Researcher: The target is a MoaD/ThiS family protein from Nitrososphaerota, possibly a single domain of it.

Target sequence: MRVSLRFIPGSAAKLLGFSSLEVLDLPDRSSYGSLVKLLDERFKASSGSSGESILDHFMLLIGGEPILKKLDQEIDPREEVKVIMLALGG

Starting nanobody, numbered sequentially along the chain: QVQLQESGGGLVQAGGSLRLSCTTSGLIDRILLSSWFRQAPGEEREFVGAIIIAYGETDYADSVKGRFTISRDNAKNTFYLQMNSLKTEDTAVYYCAAIVQIGPRLRDQERYWGQGTQVTVSS

Computed backbone of the complex, before any changes:
């Protein structure tokens, strides 16, 4: 299955080694939780921190809903995932 | 905590316009995302649109693109839904919502809802 990611701002995609509009291939019937795990692995590789999640730095939205509410749900490949970098620190 | 209060709902003829307001109070500096949803009788609540506070970027459901616009007035702590070219299928209770960071980590989030305001579009 294919999942479309759109980074906001587009330059934030470089933190994961992606383009600003990235299409990922995942196993059929993958969950949003599996997507987060994949993104965590890439984020960990670039940041060097084993204790951090992508969800500590990015808000992920599907149709206006936070991915945190949908982790157990099967990915709808027709829905773009918006990956929004929010300011680090307080 | 954040409190949200919708206003501006009412009866309007098809082809008309209406502006909804959502006034926010409380921990408003912690709002990450403000959004509008709607629910028609017997239907599931449907996403209408959102504004990302940090970037001012908006997103809309396909059914309302080009007709509805979200904006904000920081001085009044208010978000707006401008609805143009209204259709009878836009009839619904409209809710504003906000996602708020409630803890030290970004993932420590809660969604808060307004009470809803009725929009009725007659033919």
């Amino acid at each position: 299955m294919r999942v479309s990611l759109r980074f906001i701002p587009g330059s934030a995609a470089k933190l994961l080694g992606f383009s600003s509009l990235e299409v990922l291939d995942l196993p059929d019937r993958s969950s949003y939780g599996s997507l987060v795990k994949l993104l965590d692995e890439r984020f960990k590789a670039s940041s060097g921190s084993s204790g951090e999640s992508i969800l500590d730095h990015f808000m992920l939205l599907i149709g206006g809903e936070p991915i945190l509410k949908k982790l157990d749900q099967e990915i709808d490949p027709r829905e773009e995932v918006k990956v929004i970098m929010l300011a680090l620190g307080g | 905590q954040v409190q949200l209060q919708e206003s501006g709902g009412g009866l309007v003829q098809a082809g008309g316009s209406l502006r909804l307001s959502c006034t926010t109070s409380g921990l408003i500096d912690r709002i990450l995302l403000s959004s509008w949803f709607r629910q028609a009788p017997g239907e599931e609540r449907e996403f209408v649109g959102a504004i990302i506070i940090a970037y001012g970027e908006t997103d809309y459901a396909d059914s309302v693109k080009g007709r509805f616009t979200i904006s904000r007035d920081n001085a009044k702590n208010t978000f707006y839904l401008q609805m143009n070219s209204l259709k009878t299928e836009d009839t619904a209770v409209y809710y504003c919502a906000a996602i708020v960071q409630i803890g030290p980590r970004l993932r420590d989030q809660e969604r808060y809802w307004g009470q809803g305001t009725q929009v009725t579009v007659s033919s």

Modeller: All structures and outcomes here come from computed predictions rather than measurements.

Researcher: What's the predicted binding outcome of L32S+D59E?

Modeller: A reduction. The binder's Leu32, in CDR1, rests against target Met59 and Leu86, which the small, polar serine hardly reaches. In CDR2, Glu59 preserves the salt bridge Asp59 makes with target Lys82, so lost hydrophobic contact is the likelier cause.

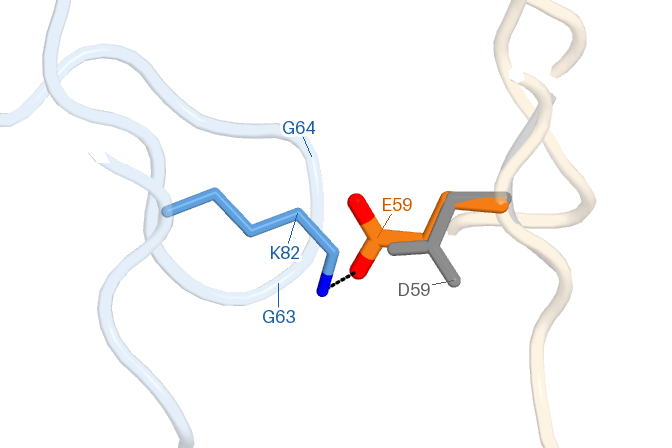
D59E near target Gly63, Gly64 and Lys82, with the old side chain gray, the new one orange and target residues blue. Each close-up shows one of several predicted models, with close polar atoms joined by dashes; some don't hold up in repeat predictions, and the text doesn't count them.

Researcher: Weaker or stronger in the model: the binder with R105E+R111P?

Modeller: Neither. In CDR3, Arg105 only grazes target Asp56, and glutamate loses that touch. Proline gives up Arg111's salt bridge to target Glu65 and hydrogen bond to the Gly64 backbone. New salt bridges may compensate: the binder's Arg45 pairs with Glu65, and its Glu110 with target Lys69.

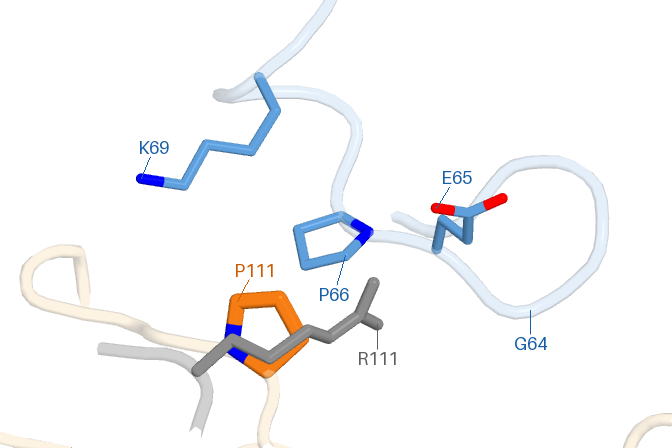
R111P with target Gly64, Glu65, Pro66 and Lys69.

Researcher: Is L32N+E57R predicted to compromise binding relative to the running best?

Modeller: Yes, it compromises it. Polar Asn32 holds on to target Leu86 but loses Met59. In CDR2, Glu57 pairs with target Arg6 and lies against Ile8; arginine reverses the charge, forfeits that bridge and only skims Ile8 and Pro9. Either edit could be responsible.

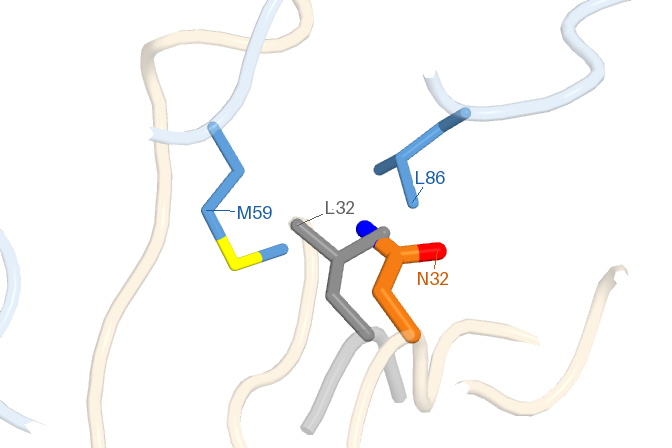
L32N beside target Met59 and Leu86.

Researcher: Which direction does the predicted affinity move with L33K+I52F?

Modeller: Steeply downward, and the variant can't be placed reliably on the target. In the starting design, CDR1's Leu33 meets target Met59 and Leu61, while CDR2's Ile52 meets Ile8 and Ile84. A charge and a bulky ring may suit these hydrophobic strand residues poorly, but there are no dependable new contacts to check.

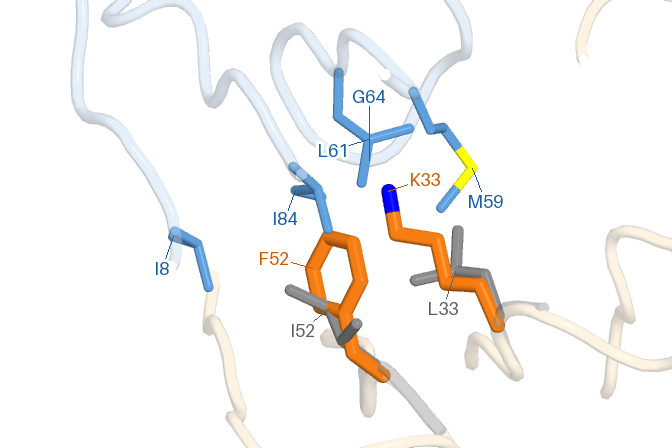
L33K+I52F laid onto the earlier design's pose, with target Ile8, Met59, Leu61 and Ile84.

Researcher: Does modelled binding get worse or better with the Q109I+R111Q variant?

Modeller: Much better, most likely, and this becomes the running best. In CDR3, Gln109 merely brushes the target, whereas isoleucine settles against Pro66 and Leu68. Gln111 gives up arginine's bridge to target Glu65 but keeps the hydrogen bond to Gly64. The binder's Tyr55, Asp59 and Ile99 also gain contact with target Leu88, Ile8 and Leu61, respectively. Fuller hydrophobic coverage plausibly explains the gain, though neither edit can be credited alone.

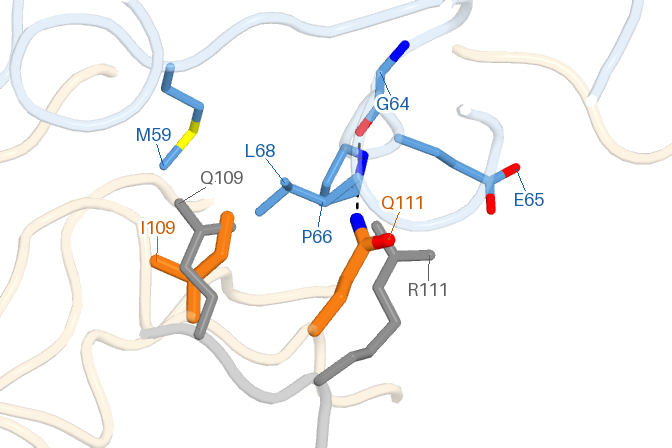
Q109I+R111Q with target Gly64, Glu65, Pro66 and Leu68.

Researcher: What's the expected outcome for binding with I99T+R105K?

Modeller: A reduction. Ile99, in CDR3, spans target Met59, Leu61 and Pro66, while the smaller, more polar threonine reaches only Met59. Lys105 loses just a faint touch on target Asp56, so I suspect the uncovered hydrophobic patch matters more.

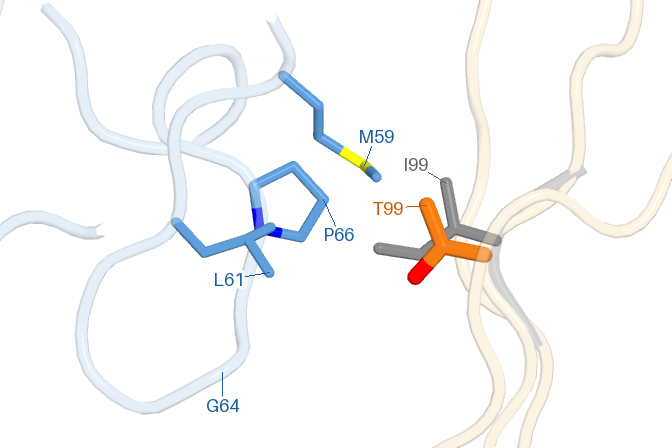
I99T facing target Met59, Leu61 and Pro66.

Researcher: Weaker or stronger, as predicted: the binder with I52W+Y55H?

Modeller: Much weaker. Trp52 still meets target Ile8 and Ile84, as isoleucine does. CDR2's Tyr55 hydrogen-bonds to the backbone of target Ile8 and Met85 and leans on Pro9 and Leu88, but the shorter histidine sustains none of this. Losing that anchor looks costly, and tryptophan's bulk may contribute.

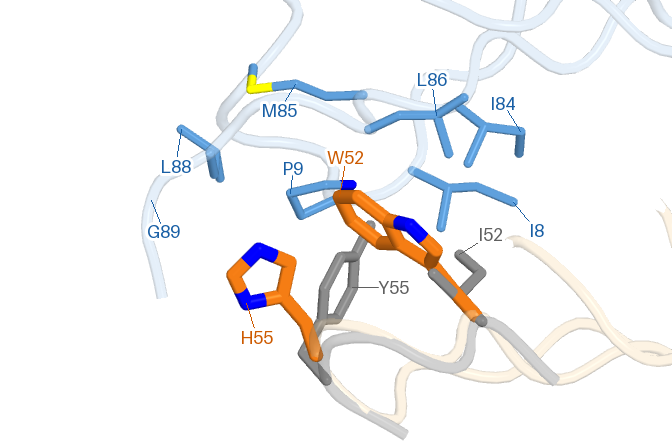
I52W+Y55H among target Ile8, Pro9, Ile84, Met85 and Leu88.

Researcher: Does D59G+R107E compromise predicted binding relative to the running best?

Modeller: Yes, severely. Glycine has no side chain to replace Asp59's salt bridge with target Lys82 or its contact with Ile8. In CDR3, Glu107 still touches target Leu55, as arginine does, but brings a negative charge close to Asp56. Both edits appear to spoil the charge match.

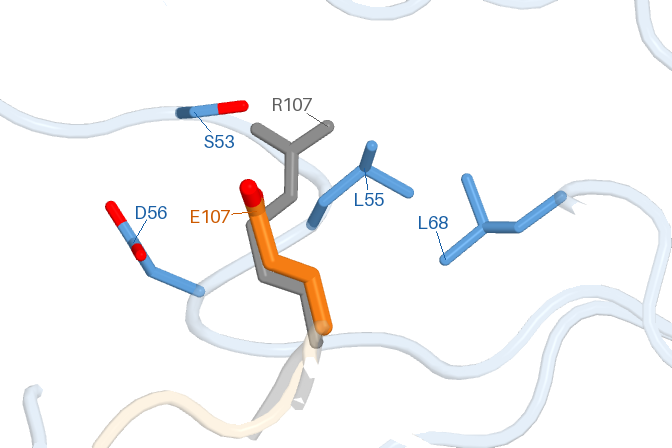
R107E near target Leu55, Asp56 and Leu68.

Researcher: Which way does the computed affinity move with L32F+I99L?

Modeller: Sharply downward. Phe32 keeps leucine's contacts with target Met59 and Leu86. Leu99 retains target Leu61 and Pro66 but loses Met59, and the binder's Arg107 slips off target Leu55. Those modest changes don't fully explain the drop. Both replacements are hydrophobic, so shape may matter here too.

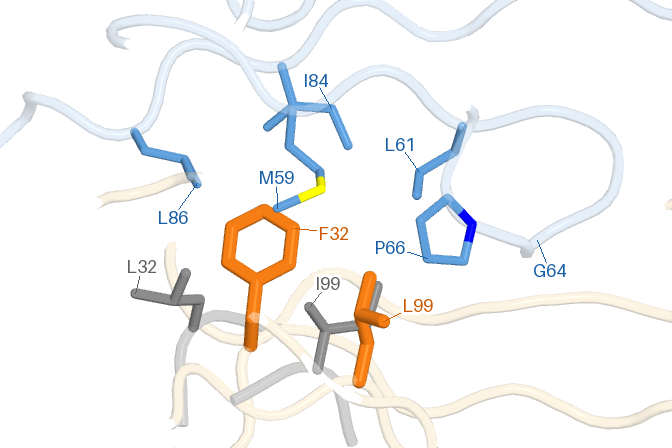
L32F+I99L with target Met59, Leu61, Pro66 and Leu86.

Researcher: Can you tell me whether predicted binding gets worse or better with I52W+R105K?

Modeller: Far worse, most likely. Lys105 again loses only a marginal contact. Trp52 stays on target Ile8 and Ile84, but the binder's Glu57 and Asp59 lose Ile8, and Tyr55 loses target Leu88, which Leu106 picks up. With Tyr55 unedited this time, the result suggests that the large ring itself unsettles CDR2.

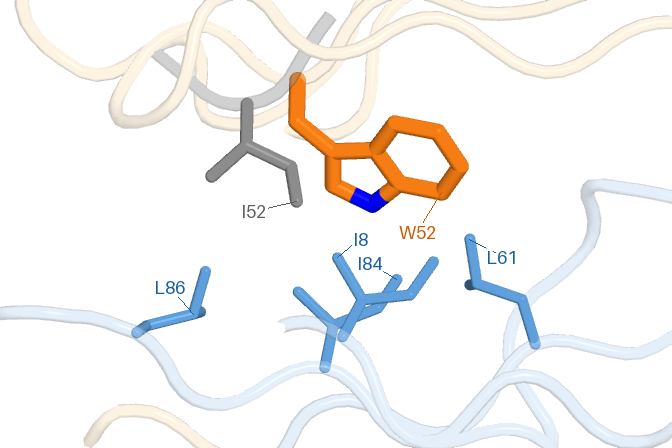
I52W beside target Ile8, Leu61 and Ile84.

Researcher: What does the model give as the binding outcome of D59A+Q111H?

Modeller: A large reduction. Ala59 touches target Lys82 but cannot pair with its charge, and loses Ile8. His111 rests against target Glu65 in place of glutamine's hydrogen bond to Gly64, and the binder's Ile99 loses target Leu61. Simple contact seems a poor substitute for those polar links.

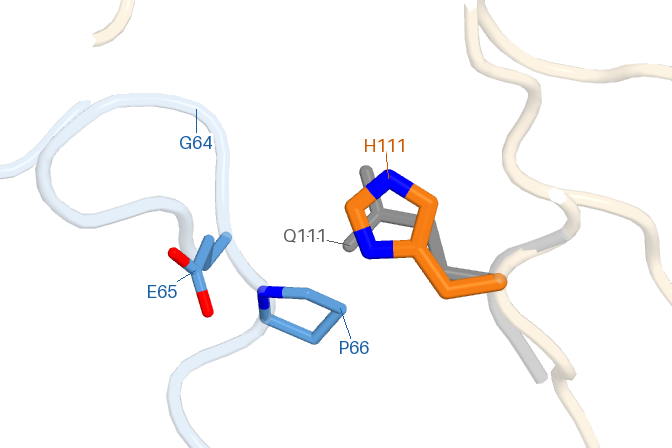
Q111H with target Gly64, Glu65 and Pro66.

Researcher: Is the binder with L32K+I52L expected to be weaker or stronger?

Modeller: Weaker. Charged Lys32 abandons target Met59 and Leu86, although the binder's Leu33 takes up Met59. Leu52, branched differently from isoleucine, keeps target Ile84 but loses Ile8. Both edits thin the hydrophobic contact, which probably accounts for the decline.

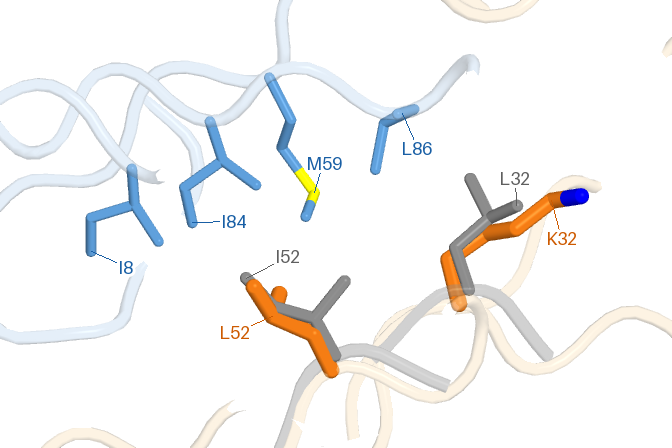
L32K+I52L with target Ile8, Met59, Ile84 and Leu86.

Researcher: In the predictions, does E57M+I99W compromise binding relative to the running best?

Modeller: Yes, heavily. Met57 touches target Ile8 just as glutamate does. Trp99 keeps target Pro66 but trades Met59 and Leu61 for Lys69, as though too large for isoleucine's place. Other contacts rearrange, with the framework's Phe37 losing target Gly64. Removing the charge at binder position 57 may also cost something.

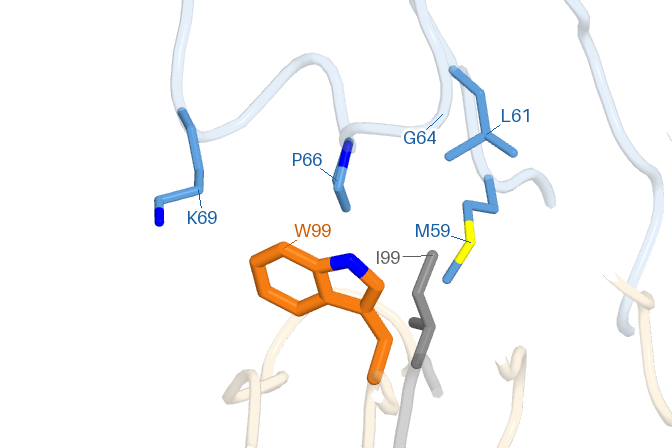
I99W with target Met59, Leu61, Pro66 and Lys69.

Researcher: Where does the predicted affinity go with D59E+E110K?

Modeller: Downward. Glu59 still touches target Ile8 and Lys82, but this time without aspartate's salt bridge. In CDR3, Glu110 pairs with target Lys69, and the like-charged lysine makes no lasting contact. The lost charge pairs are a plausible cause, though glutamate at 59 does hold its bridge in the L32S+D59E variant.

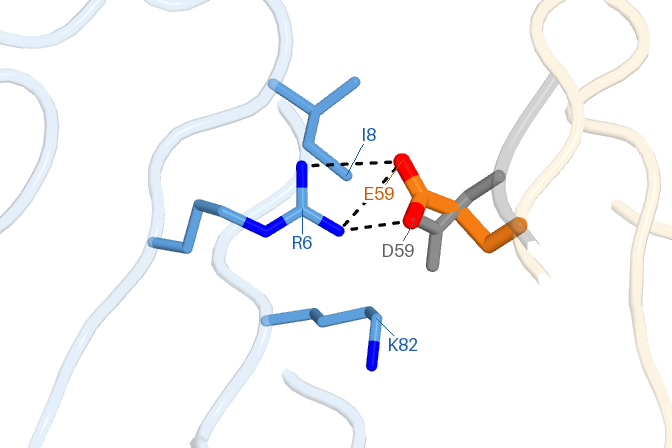
D59E near target Arg6, Ile8 and Lys82.

Researcher: Is binding predicted to get worse or better with the L33S+Q101V variant?

Modeller: Better, most likely, so both edits join the running best. By now Leu33 only skims target Met59, Leu61 and Ile84, so serine gives up little by losing contact. In CDR3, Val101 lightly touches target Leu88, where glutamine has no stable partner.

Elsewhere, the binder's Ala54 gains target Ala87, Tyr55 gains side-chain contact with Ile8, and Leu106 gains Leu88. In exchange, Leu32 loses Leu86, Tyr55 loses Leu88 and Asp59 loses Ile8. The benefit may come from the loops resettling, since the edited residues' own contacts explain little.

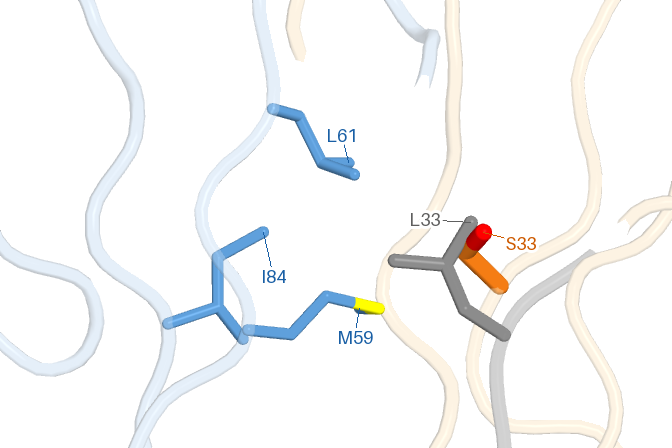
L33S opposite target Met59, Leu61 and Ile84.

Researcher: What's the computed binding outcome of I31E+L106F?

Modeller: A reduction. CDR1's Ile31 grazes target Leu88, and glutamate loses that touch. In CDR3, Phe106 keeps leucine's contacts with target Leu86 and Leu88 and adds Ala87. The contacts don't explain this well; a charge near that hydrophobic loop or an awkward fit for the ring could each be responsible.

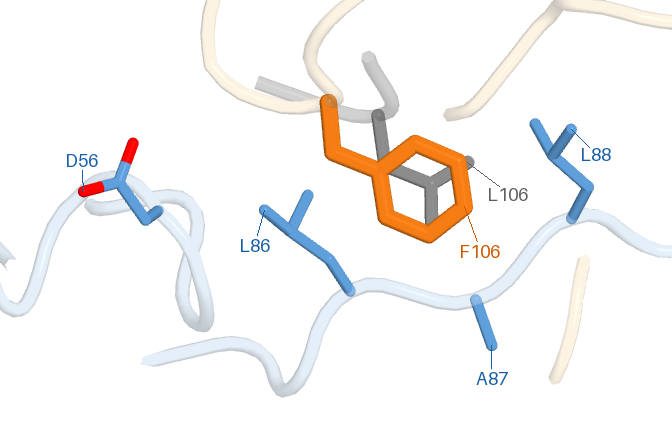
L106F against target Leu86, Ala87 and Leu88.

Researcher: Weaker or stronger in the prediction: the binder with L32I+R107A?

Modeller: Much weaker. Ile32 keeps target Met59 and adds Leu86. Alanine, however, loses Arg107's salt bridge to target Asp56 and scarcely reaches Leu55. The whole binder shifts, with Ala54, Tyr55 and Ile109 losing target Ala87, Met85 and Met59, respectively. I infer that the long, charged arginine helps hold it in position, though the isoleucine may play a part.

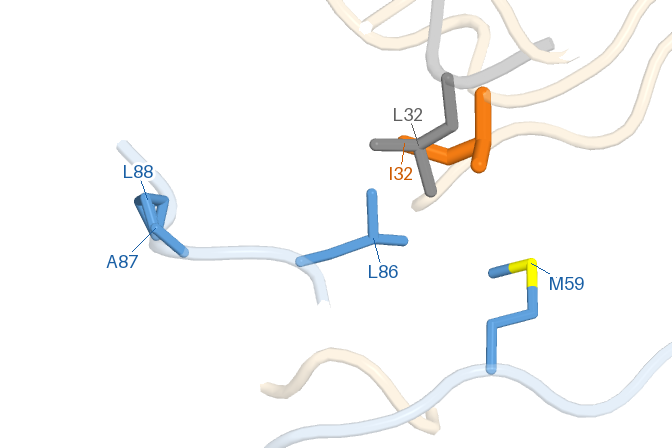
L32I with target Met59, Leu86 and Leu88.

Researcher: Would E57L+V101M be expected to compromise binding relative to the running best?

Modeller: Yes, substantially. Leu57 keeps glutamate's contact with target Ile8, while Met101 loses valine's light touch on Leu88. The binder's Ala54 loses target Ala87, and Arg107 lies less closely against Asp56, though Leu32 and Leu106 gain contacts. These shifts hardly explain so large a drop. Glu57's charge may matter near target Arg6 even without a steady bridge.

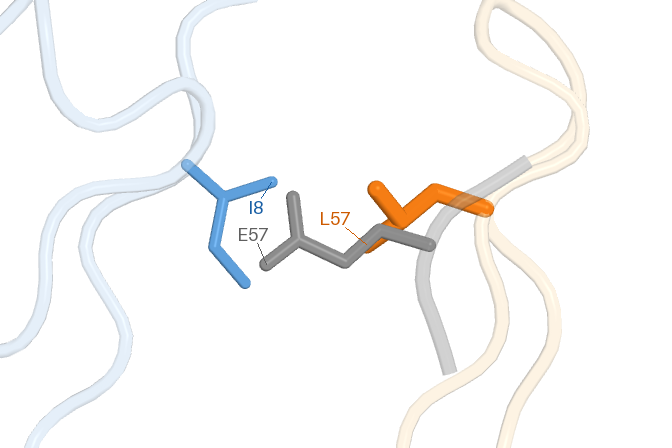
E57L beside target Ile8.

Researcher: Which design comes out best overall?

Modeller: The one carrying L33S+Q101V+Q109I+R111Q. It is predicted to bind far better than the starting nanobody, with a confidently modelled interface.

Final sequence: QVQLQESGGGLVQAGGSLRLSCTTSGLIDRILSSSWFRQAPGEEREFVGAIIIAYGETDYADSVKGRFTISRDNAKNTFYLQMNSLKTEDTAVYYCAAIVVIGPRLRDIEQYWGQGTQVTVSS

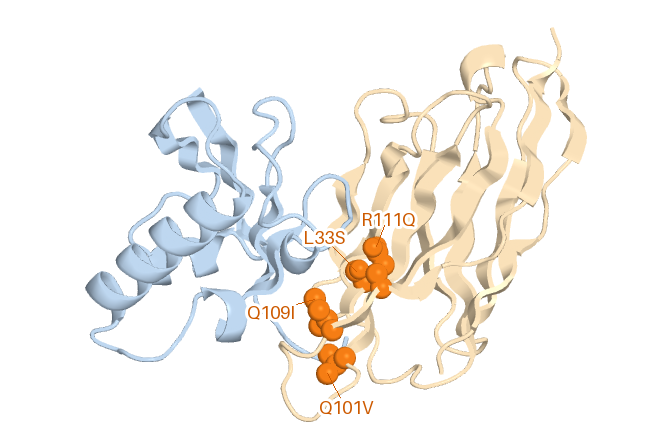
The whole final complex, with the target pale blue, the binder pale orange and side chains that differ from the start as orange spheres.

Researcher: What does this target want from a binder?

Modeller: The predictions favor medium-sized aliphatic side chains over its hydrophobic surface. The binder's Leu32, Ile99 and Ile109 share the patch formed by target Met59, Leu61 and Pro66. Ile52 covers target Ile8 and Ile84, and Leu106 covers Leu86 and Leu88. Tyr55 supplies a ring against target Ile8 and Pro9 and a hydrogen bond to the Met85 backbone, while the framework's Phe37 and Phe47 lie along the target loop from Gly63 to Glu65.

Around these, they favor matched polar partners: binder Asp59 with target Lys82, Arg107 with Asp56, Arg45 with Glu65, and Gln111 with the Gly64 backbone. Glu57 appears worth keeping, and small side chains at binder positions 33 and 101 work well together.

The edits all come in pairs, so each single preference is an inference. Still, the predictions argue against large aromatic rings at binder positions 32, 52, 99 and 106, polar replacements at 32 and 99, histidine at 55, and removing or reversing the charges at 57, 59 and 107. Even swaps between leucine and isoleucine appear only in variants predicted to bind worse, so side-chain shape deserves as much care as hydrophobicity.